# A nanobody against a DUF1775 domain

A glutamate stands on one strand of the target, its negative charge set between an exposed leucine and an arginine on the same stretch of sheet. The target is a DUF1775 domain-containing protein from Pseudomonadota, and the binder is a nanobody of 121 residues. Every structure here is computed, and every change in binding is a prediction rather than a measurement.

Target sequence: MKKCFTLLALMGATAAQAHVTLDPSTATAGAYQKLAFRVGHGCDGKATTGLTVTLPDGATHAKPMPKPGWKIAVTDSGALHEISWRGGSLPDAYFDEFVVQVKLSGEPGKLYFRVVQECGKVSVAWDEIAGEKMKAPAPVLDVLPAPAGAQAHAH

Starting nanobody: QVQLVESGGGLVQAGGSLRLSCAASGYTDDIRLMGWFRQAPGKEREGVAAMKFIIGLTLYADSVKGRFTISRDKGKNTVYLQMDSLKPEDTATYYCAAGTFPTPDGDDYHWGQGTQVTVSS

Predicted complex (target, then binder):
């Protein structure tokens, strides 16, 4: 039916996949893991000028990759665990990645990285975790148990 | 440009309570979070509690969860820290902090002057 084809293409392509996402989508518990926050467009056509990521409890020791044209700050202090990239300009027509290495805890499960994207004075939050029709879902990492064979050889 | 004024510190016995307040003034349109940090002599400053306004998230250090509560007066740029079941380990200078939208030349945080909290036992 033409409605199903049109609805699927419009909803799937524009709402979920064109915004802030995470690569990879899975990782191994206890590992140091590179995470790339992918930004596919700006805010209503305006360039992205800032990105702030709130780290969940299961991701620590954040070490961002240097990014020319951006100032990077890491706050890792008690209640606050966040990374910000600021002062750059990512035009709406371009795609880019904002990259950080973290240490994953030994607990398997889903980690949600709430992101605020800033385009000048306008911001968009990618922070939805539950619900049937999420318009701005938080990037998610599915942390899997470590393979038993790999750890058995390490003693 | 952003000014923060803390109040409510003081001396209290272990097990007691205090309520800190922090009012933001000046250019406040770009404030994305407000919160509290503390620093004891010889220690690094640590985040105690924070409220992220855009995503509506409240955050606490593990050492204060269940004892401290951050809240906000929505009509005013004011946050509060209710501190219950205080312990001698909570003794520190408490600083209000405001995070603004990043600029190329700006600091990540603006800081108040601090208010002393002393818990005796």
């Amino acid at each position: 039916m033409k409605k199903c084809f049109t609805l699927l293409a419009l909803m799937g392509a524009t709402a979920a996949q064109a915004h802030v996402t995470l690569d990879p989508s899975t990782a191994t518990a206890g590992a140091y893991q590179k995470l790339a926050f992918r930004v596919g467009h700006g805010c209503d056509g305006k360039a992205t000028t800032g990105l702030t990521v709130t780290l969940p409890d299961g991701a620590t020791h954040a070490k961002p990759m240097p990014k020319p044209g951006w100032k990077i700050a890491v706050t890792d202090s008690g209640a606050l665990h966040e990374i910000s990239w600021r002062g750059g300009s990512l035009p709406d027509a371009y795609f880019d990645e904002f990259v950080v290495q973290v240490k994953l805890s030994g607990e398997p499960g889903k980690l949600y990285f709430r992101v605020v994207q800033e385009c000048g004075k306008v911001s968009v939050a990618w922070d939805e975790i539950a619900g049937e029709k999420m318009k701005a879902p938080a990037p998610v990492l599915d942390v899997l148990p470590a393979p038993a064979g790999a750890q058995a050889h390490a003693h | 440009q952003v000014q923060l004024v803390e109040s409510g510190g003081g001396l209290v016995q272990a097990g007691g309570s205090l309520r800190l307040s922090c009012a933001a003034s000046g250019y406040t349109d770009d404030i994305r979070l407000m919160g509290w940090f503390r620093q004891a002599p010889g220690k690094e400053r640590e985040g105690v509690a924070a409220m992220k306004f855009i995503i509506g998230l409240t955050l606490y250090a593990d050492s204060v969860k269940g004892r401290f509560t951050i809240s906000r007066d929505k009509g005013k740029n004011t946050v509060y820290l209710q501190m219950d079941s205080l312990k001698p380990e909570d003794t520190a200078t408490y600083y209000c902090a405001a995070g603004t939208f990043p600029t190329p030349d700006g600091d990540d945080y603006h800081w108040g002057q601090g208010t002393q909290v002393t818990v005796s036992s």

Numbering runs sequentially along each chain, without an antibody scheme. The glutamate is target E82, which forms salt bridges with binder R32 and K52 and a hydrogen bond with binder Y109. Binder L33, F37 and A50 gather around target L80. CDR2 lies over target R114 and V116, and CDR3 reaches target R86 and E118. Each step mutates the working design, the best binder found up to that point.

1. The F101→R variant, in CDR3, is predicted to bind tighter than the starting design. The phenylalanine merely rests against target E118. Arginine keeps that contact, adds a salt bridge to the carboxylate, and reaches target K121, hydrogen bonding to its backbone. A long, positive hydrogen-bond donor appears to suit this polar patch better than a ring does. The variant becomes the working design.

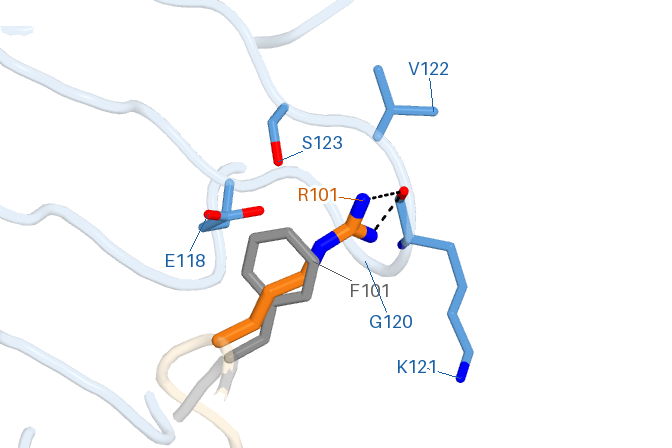
F101→R beside target E118 and K121, with the old side chain in gray, the new one in orange and target residues in blue. The close-ups each come from a single predicted structure, whose polar contacts are dashed; the text goes by what most predictions agree on, which may be fewer bonds.

2. Once I31→L and R32→Y in CDR1 and G106→L in CDR3 are introduced, the nanobody becomes a weaker binder in the prediction. Position 31 makes no lasting contact either way. Y32 gives up the salt bridge to target E82, L106 loses glycine's backbone hydrogen bond to target R86, and the binder settles differently. Either loss could contribute, and the mutations are dropped.

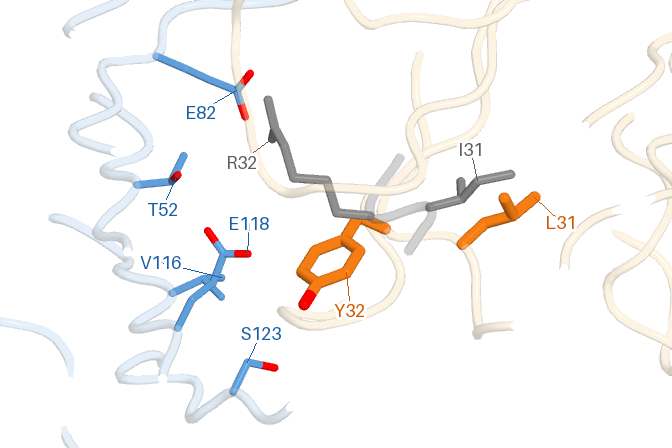
R32→Y and I31→L, with target E82, V116 and S123.

3. Against the target, the variant with L33→M, A50→Y and R101→I is predicted to perform far worse than the working design. M33 and Y50 both lie against target L80, but binder F37 loses its place there. I101 still touches target E118 and K121, without arginine's polar bonds, and binder R32 swings from target E82 to E118. Crowding around the leucine and the lost charge are both plausible causes.

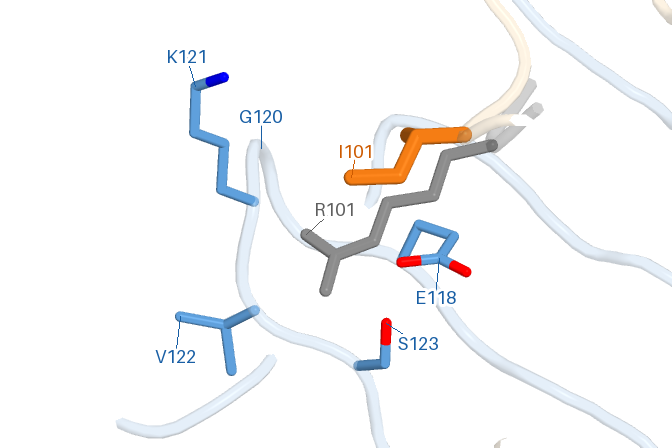
R101→I near target E118, K121 and S123.

4. The variant with D30→P, R101→G and D108→S is expected to bind far more weakly than the working design. The original residues form salt bridges with target K121, E118 and R86, respectively, and none of the replacements is charged. The model cannot place this binder reliably, so its new contacts are unknown and the loss cannot be apportioned.

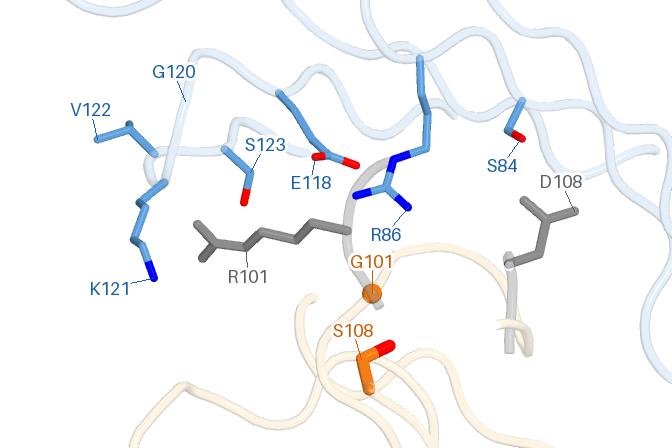
R101→G and D108→S, with target R86, E118 and K121.

5. With R32→L, R101→Y and D108→Q in place, the nanobody becomes a much weaker predicted binder. L32 only grazes target E118. Y101 retains the hydrogen bond to the backbone of target K121, and Q108 finds one to target E82, but the salt bridges from these positions are gone. Neutral hydrogen bonds seem a poor exchange for the charge pairs, taken together.

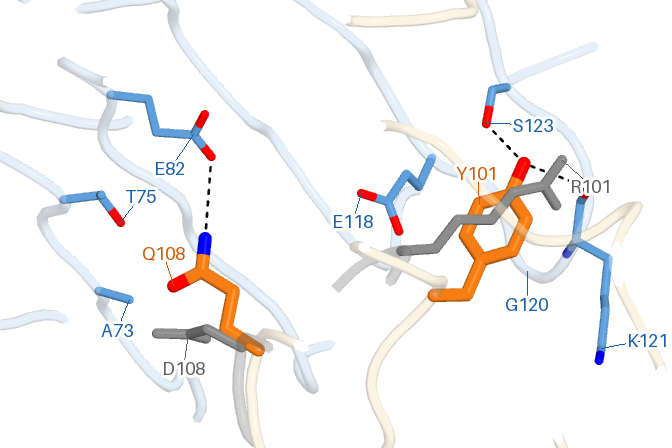
R101→Y and D108→Q, with target E82, E118 and K121.

6. The variant carrying R32→Y, L57→D and G106→L performs far worse than the working design in the model. The new aspartate in CDR2 adds a salt bridge to target R114, which the leucine only leans against. Meanwhile Y32 surrenders the bridge to target E82, and L106 the backbone bond to target R86. Whatever the new charge pair is worth, it does not rescue the combination.

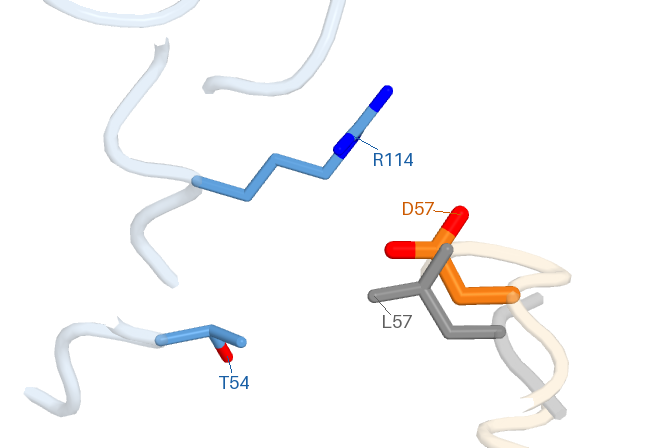
L57→D beside target R114 and T54.

7. The variant with K52→L, I55→L and T103→N is predicted to bind about as well as the working design. L52 loses the lysine's salt bridge to target E82 and its hydrogen bond to target T54. L55 adds target V116 to its contacts with R114 and D127, while position 103 stays marginal. Either the lysine matters little or a gain elsewhere offsets its loss. The working design is unchanged.

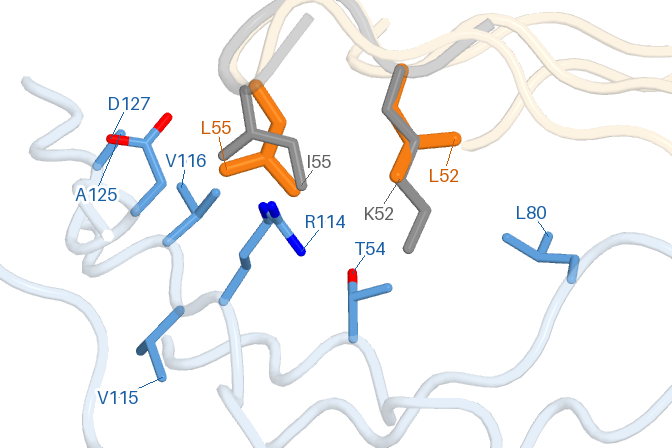
I55→L and K52→L, with target T54, L80, R114 and V116.

8. Once I54→L, I55→L and T103→G are made, the nanobody is predicted to become a tighter binder. In CDR2, L54 extends from target V116 and S123 to A125, and L55 again reaches V116. In CDR3, a threonine that hardly meets the target gives way to a glycine whose backbone hydrogen bonds to that of target G87. Better nonpolar fit and a closer backbone approach may both help, and all three mutations are carried forward.

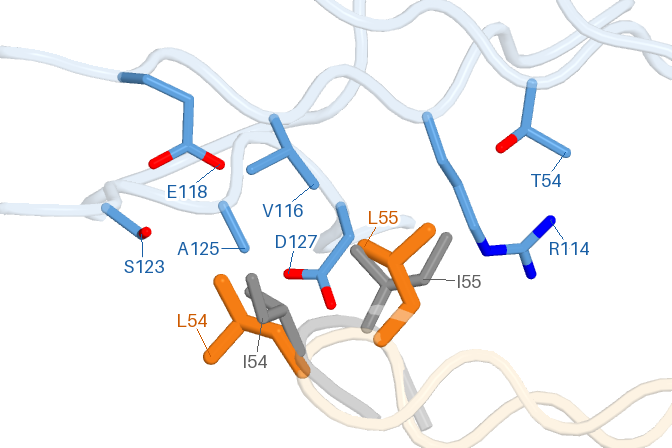
I55→L and I54→L over target R114, V116, S123 and A125.

9. Against the target, the L55→F variant is predicted to perform far worse than the working design. The ring keeps leucine's contacts with target R114, V116 and D127 and adds V115 and A125, so lost contacts do not explain the result. Perhaps a rigid ring fits this surface only with strain. Touching more of the target need not mean a better fit.

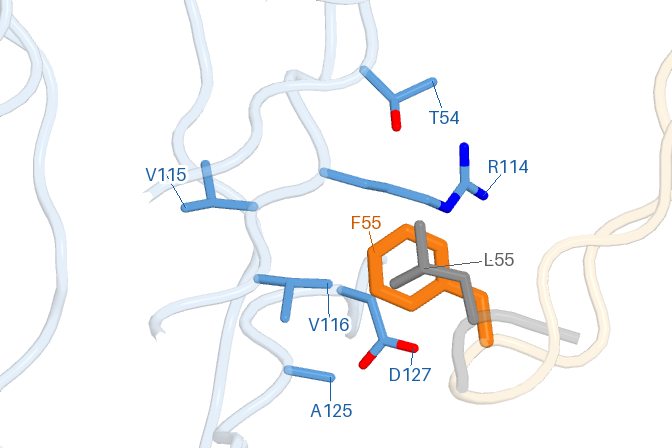
L55→F among target R114, V115, V116, A125 and D127.

10. The R32→Y variant binds far more weakly than the working design in the model. Tyrosine only brushes target E82, where arginine makes a salt bridge, and binder L54 and P102 also lose contacts. Made alone here, the mutation is costly by itself. The arginine probably helps to seat the neighboring loops as well as pairing with the glutamate.

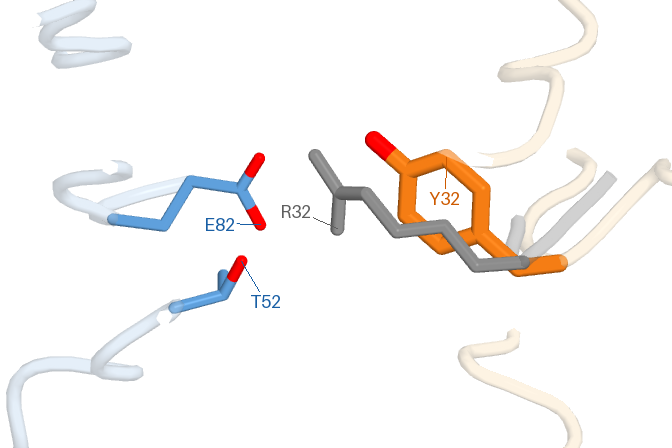
R32→Y beside target E82 and T52.

11. Once G106→L is introduced alone, predicted binding becomes much weaker. The backbone hydrogen bond to target R86 disappears, and the leucine scarcely reaches target T75. The binder moves on the target, parting its R32 from target E82 and bringing its R101 close to the like charge of target R86. With CDR3 otherwise as it stands, the added bulk seems to be accommodated only by displacing the binder.

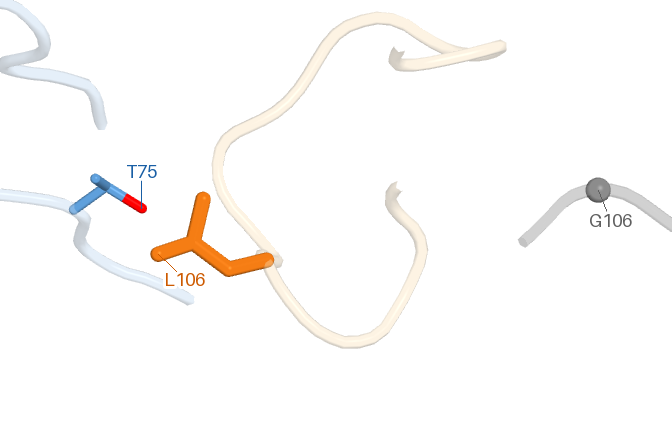
G106→L near target T75, with the old binder laid onto the new pose.

12. The R32→K variant is expected to perform worse than the working design. Lysine preserves the positive charge, yet holds no lasting contact with target E82 or any other target residue, and binder R101 drifts toward target R86. The penalty is smaller than for tyrosine, but charge alone seems insufficient. Arginine's longer reach and broad guanidinium group are the likely difference.

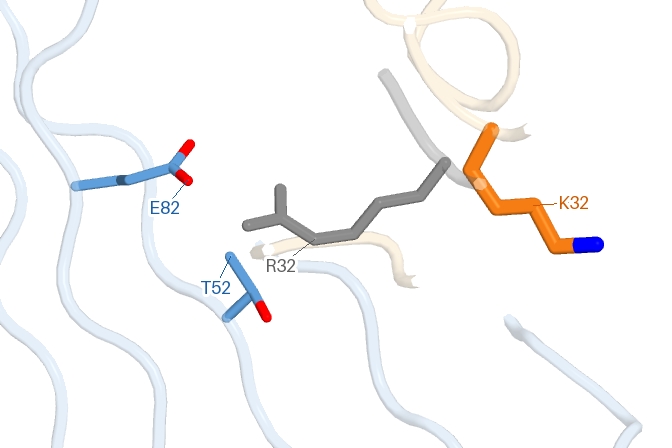
R32→K beside target E82 and T52.

13. For the variant with L54→I, G103→A and Y109→K, the prediction is far weaker binding than for the working design. The mutations alter the contact with target V116, S123 and A125, add a methyl group where the backbone meets target G87, and remove the tyrosine that hydrogen bonds to target T75 and E82. No trustworthy arrangement of the complex emerges, so the cause remains open.

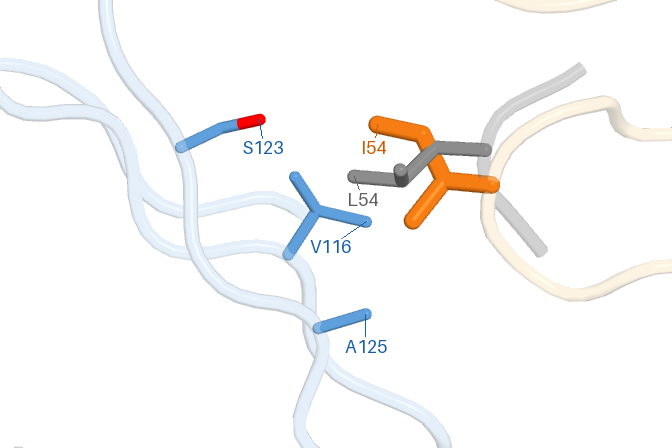
L54→I with target V116, S123 and A125.

14. With R101→Q, P102→Y and Y109→F introduced, the nanobody becomes a much weaker binder in the model. Q101 leaves target E118 for R86, and Y102 lies against target V116 and E118, without proline's contacts to G50 and R86. F109, lacking a hydroxyl, trades hydrogen bonds to target T75 and E82 for contact with L80. The binder is repositioned and its R32 bridge breaks, suggesting that these CDR3 residues together help set its placement.

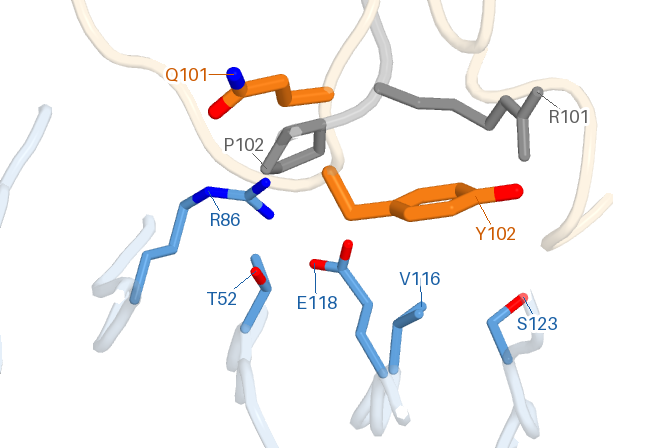
P102→Y and R101→Q near target R86, V116 and E118, with the old binder laid onto the new pose.

15. Against the target, the variant with L55→M, R101→Y and G106→F is predicted to do far worse than the working design. M55 keeps leucine's partners. Y101 rests against target R86 and E118 without arginine's polar bonds, and F106 exchanges the backbone bond to R86 for contact with target T75 and L80. The binder again moves and its R32 leaves target E82, which points tentatively to the CDR3 mutations.

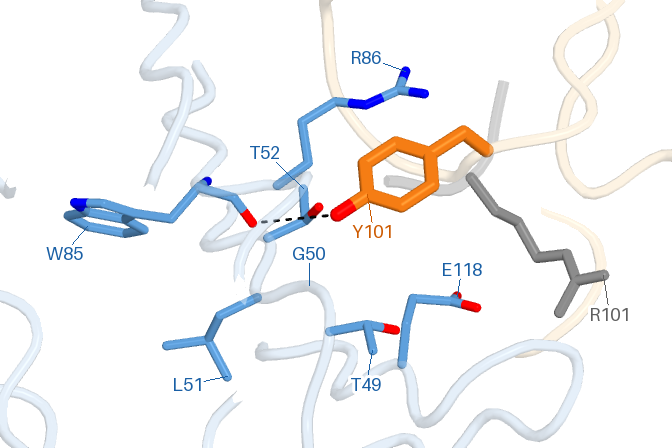
R101→Y between target R86 and E118.

16. The variant with L54→I, P104→R and G106→L is predicted to bind tighter than the working design. I54 keeps target V116 and S123 but gives up A125. Where proline skims target G87, R104 lies along target R86 despite their like charges. L106 loses the backbone bond to R86 but now rests firmly on target T75, and binder D105 meets target A73. Since G106→L alone is costly, its benefit or harm depends on context; removing the proline may let the loop make room for it. All three mutations enter the working design.

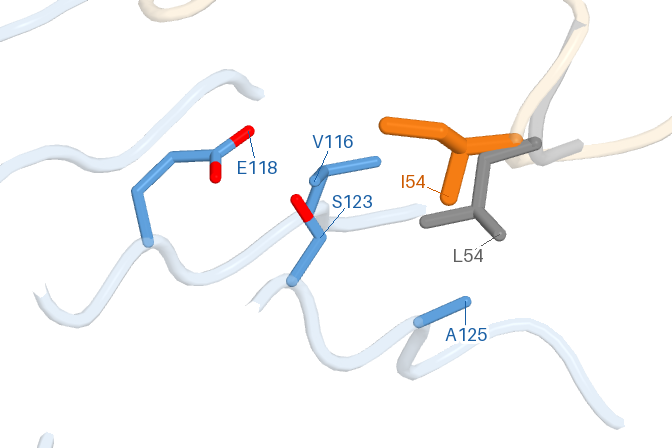
L54→I over target V116, S123 and A125.

17. Once I54→F, L57→N and P102→D are introduced, predicted binding becomes far weaker. The mutations put a ring in place of the aliphatic contact with target V116, a polar amide in place of the leucine on target R114, and a negative charge where proline touches target E118. Bulk or repulsion could be responsible, but the modelled complex is too uncertain to say.

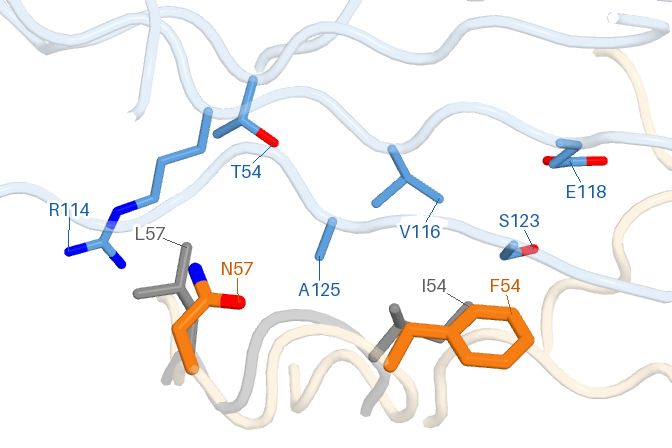
I54→F and L57→N, with target R114, V116 and S123.

18. The Y27→F variant, in CDR1, performs far worse than the working design in the prediction. The tyrosine only skims target K121, and phenylalanine makes no persistent contact, which hardly explains so large an effect. However, binder R32 loses target E82, and binder R101 fits less closely against target E118. The hydroxyl may help hold the binder's own loops in position.

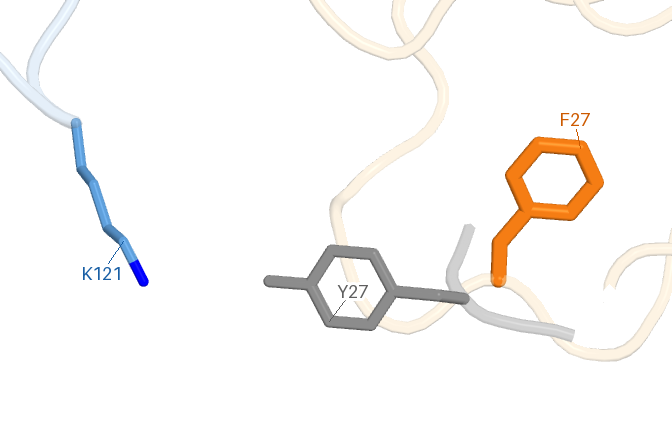
Y27→F near target K121.

The best design is that of step 16, predicted to bind far better than the start. It carries I55→L, F101→R, T103→G, P104→R and G106→L, and its interface is modelled with confidence.

Final nanobody: QVQLVESGGGLVQAGGSLRLSCAASGYTDDIRLMGWFRQAPGKEREGVAAMKFILGLTLYADSVKGRFTISRDKGKNTVYLQMDSLKPEDTATYYCAAGTRPGRDLDDYHWGQGTQVTVSS

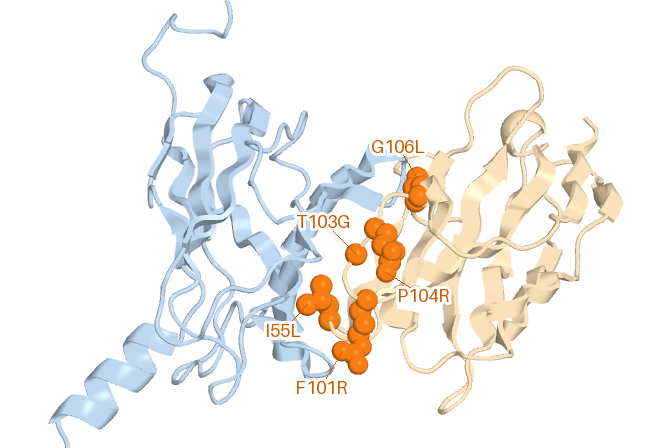
The final complex, with the target in pale blue, the binder in pale orange and the side chains that differ from the start as orange spheres.

The predictions favor a binder that meets each of the target's two glutamates with an arginine: R32 for target E82, and R101 for target E118 and the nearby K121 backbone. Between them, these are the best-supported preferences. Neither lysine nor tyrosine substitutes at 32, and every variant that gives up R101 fares far worse, though always alongside other mutations. Binder K52 also pairs with target E82, with less evidence that it is needed.

Around these charges, the favored side chains are of moderate size: isoleucine or leucine at binder position 54 and leucine at 55, over target V116. Binder L33, F37 and A50 enclose target L80, while the backbone of binder G47 bonds to the target loop at S77 and A79. In CDR3, P102 is retained, and G103, R104 and L106 are best treated as a set. The predictions argue against a phenylalanine at 55, a leucine at 106 with the rest of the loop unadjusted, and removal of the hydroxyl from binder Y27.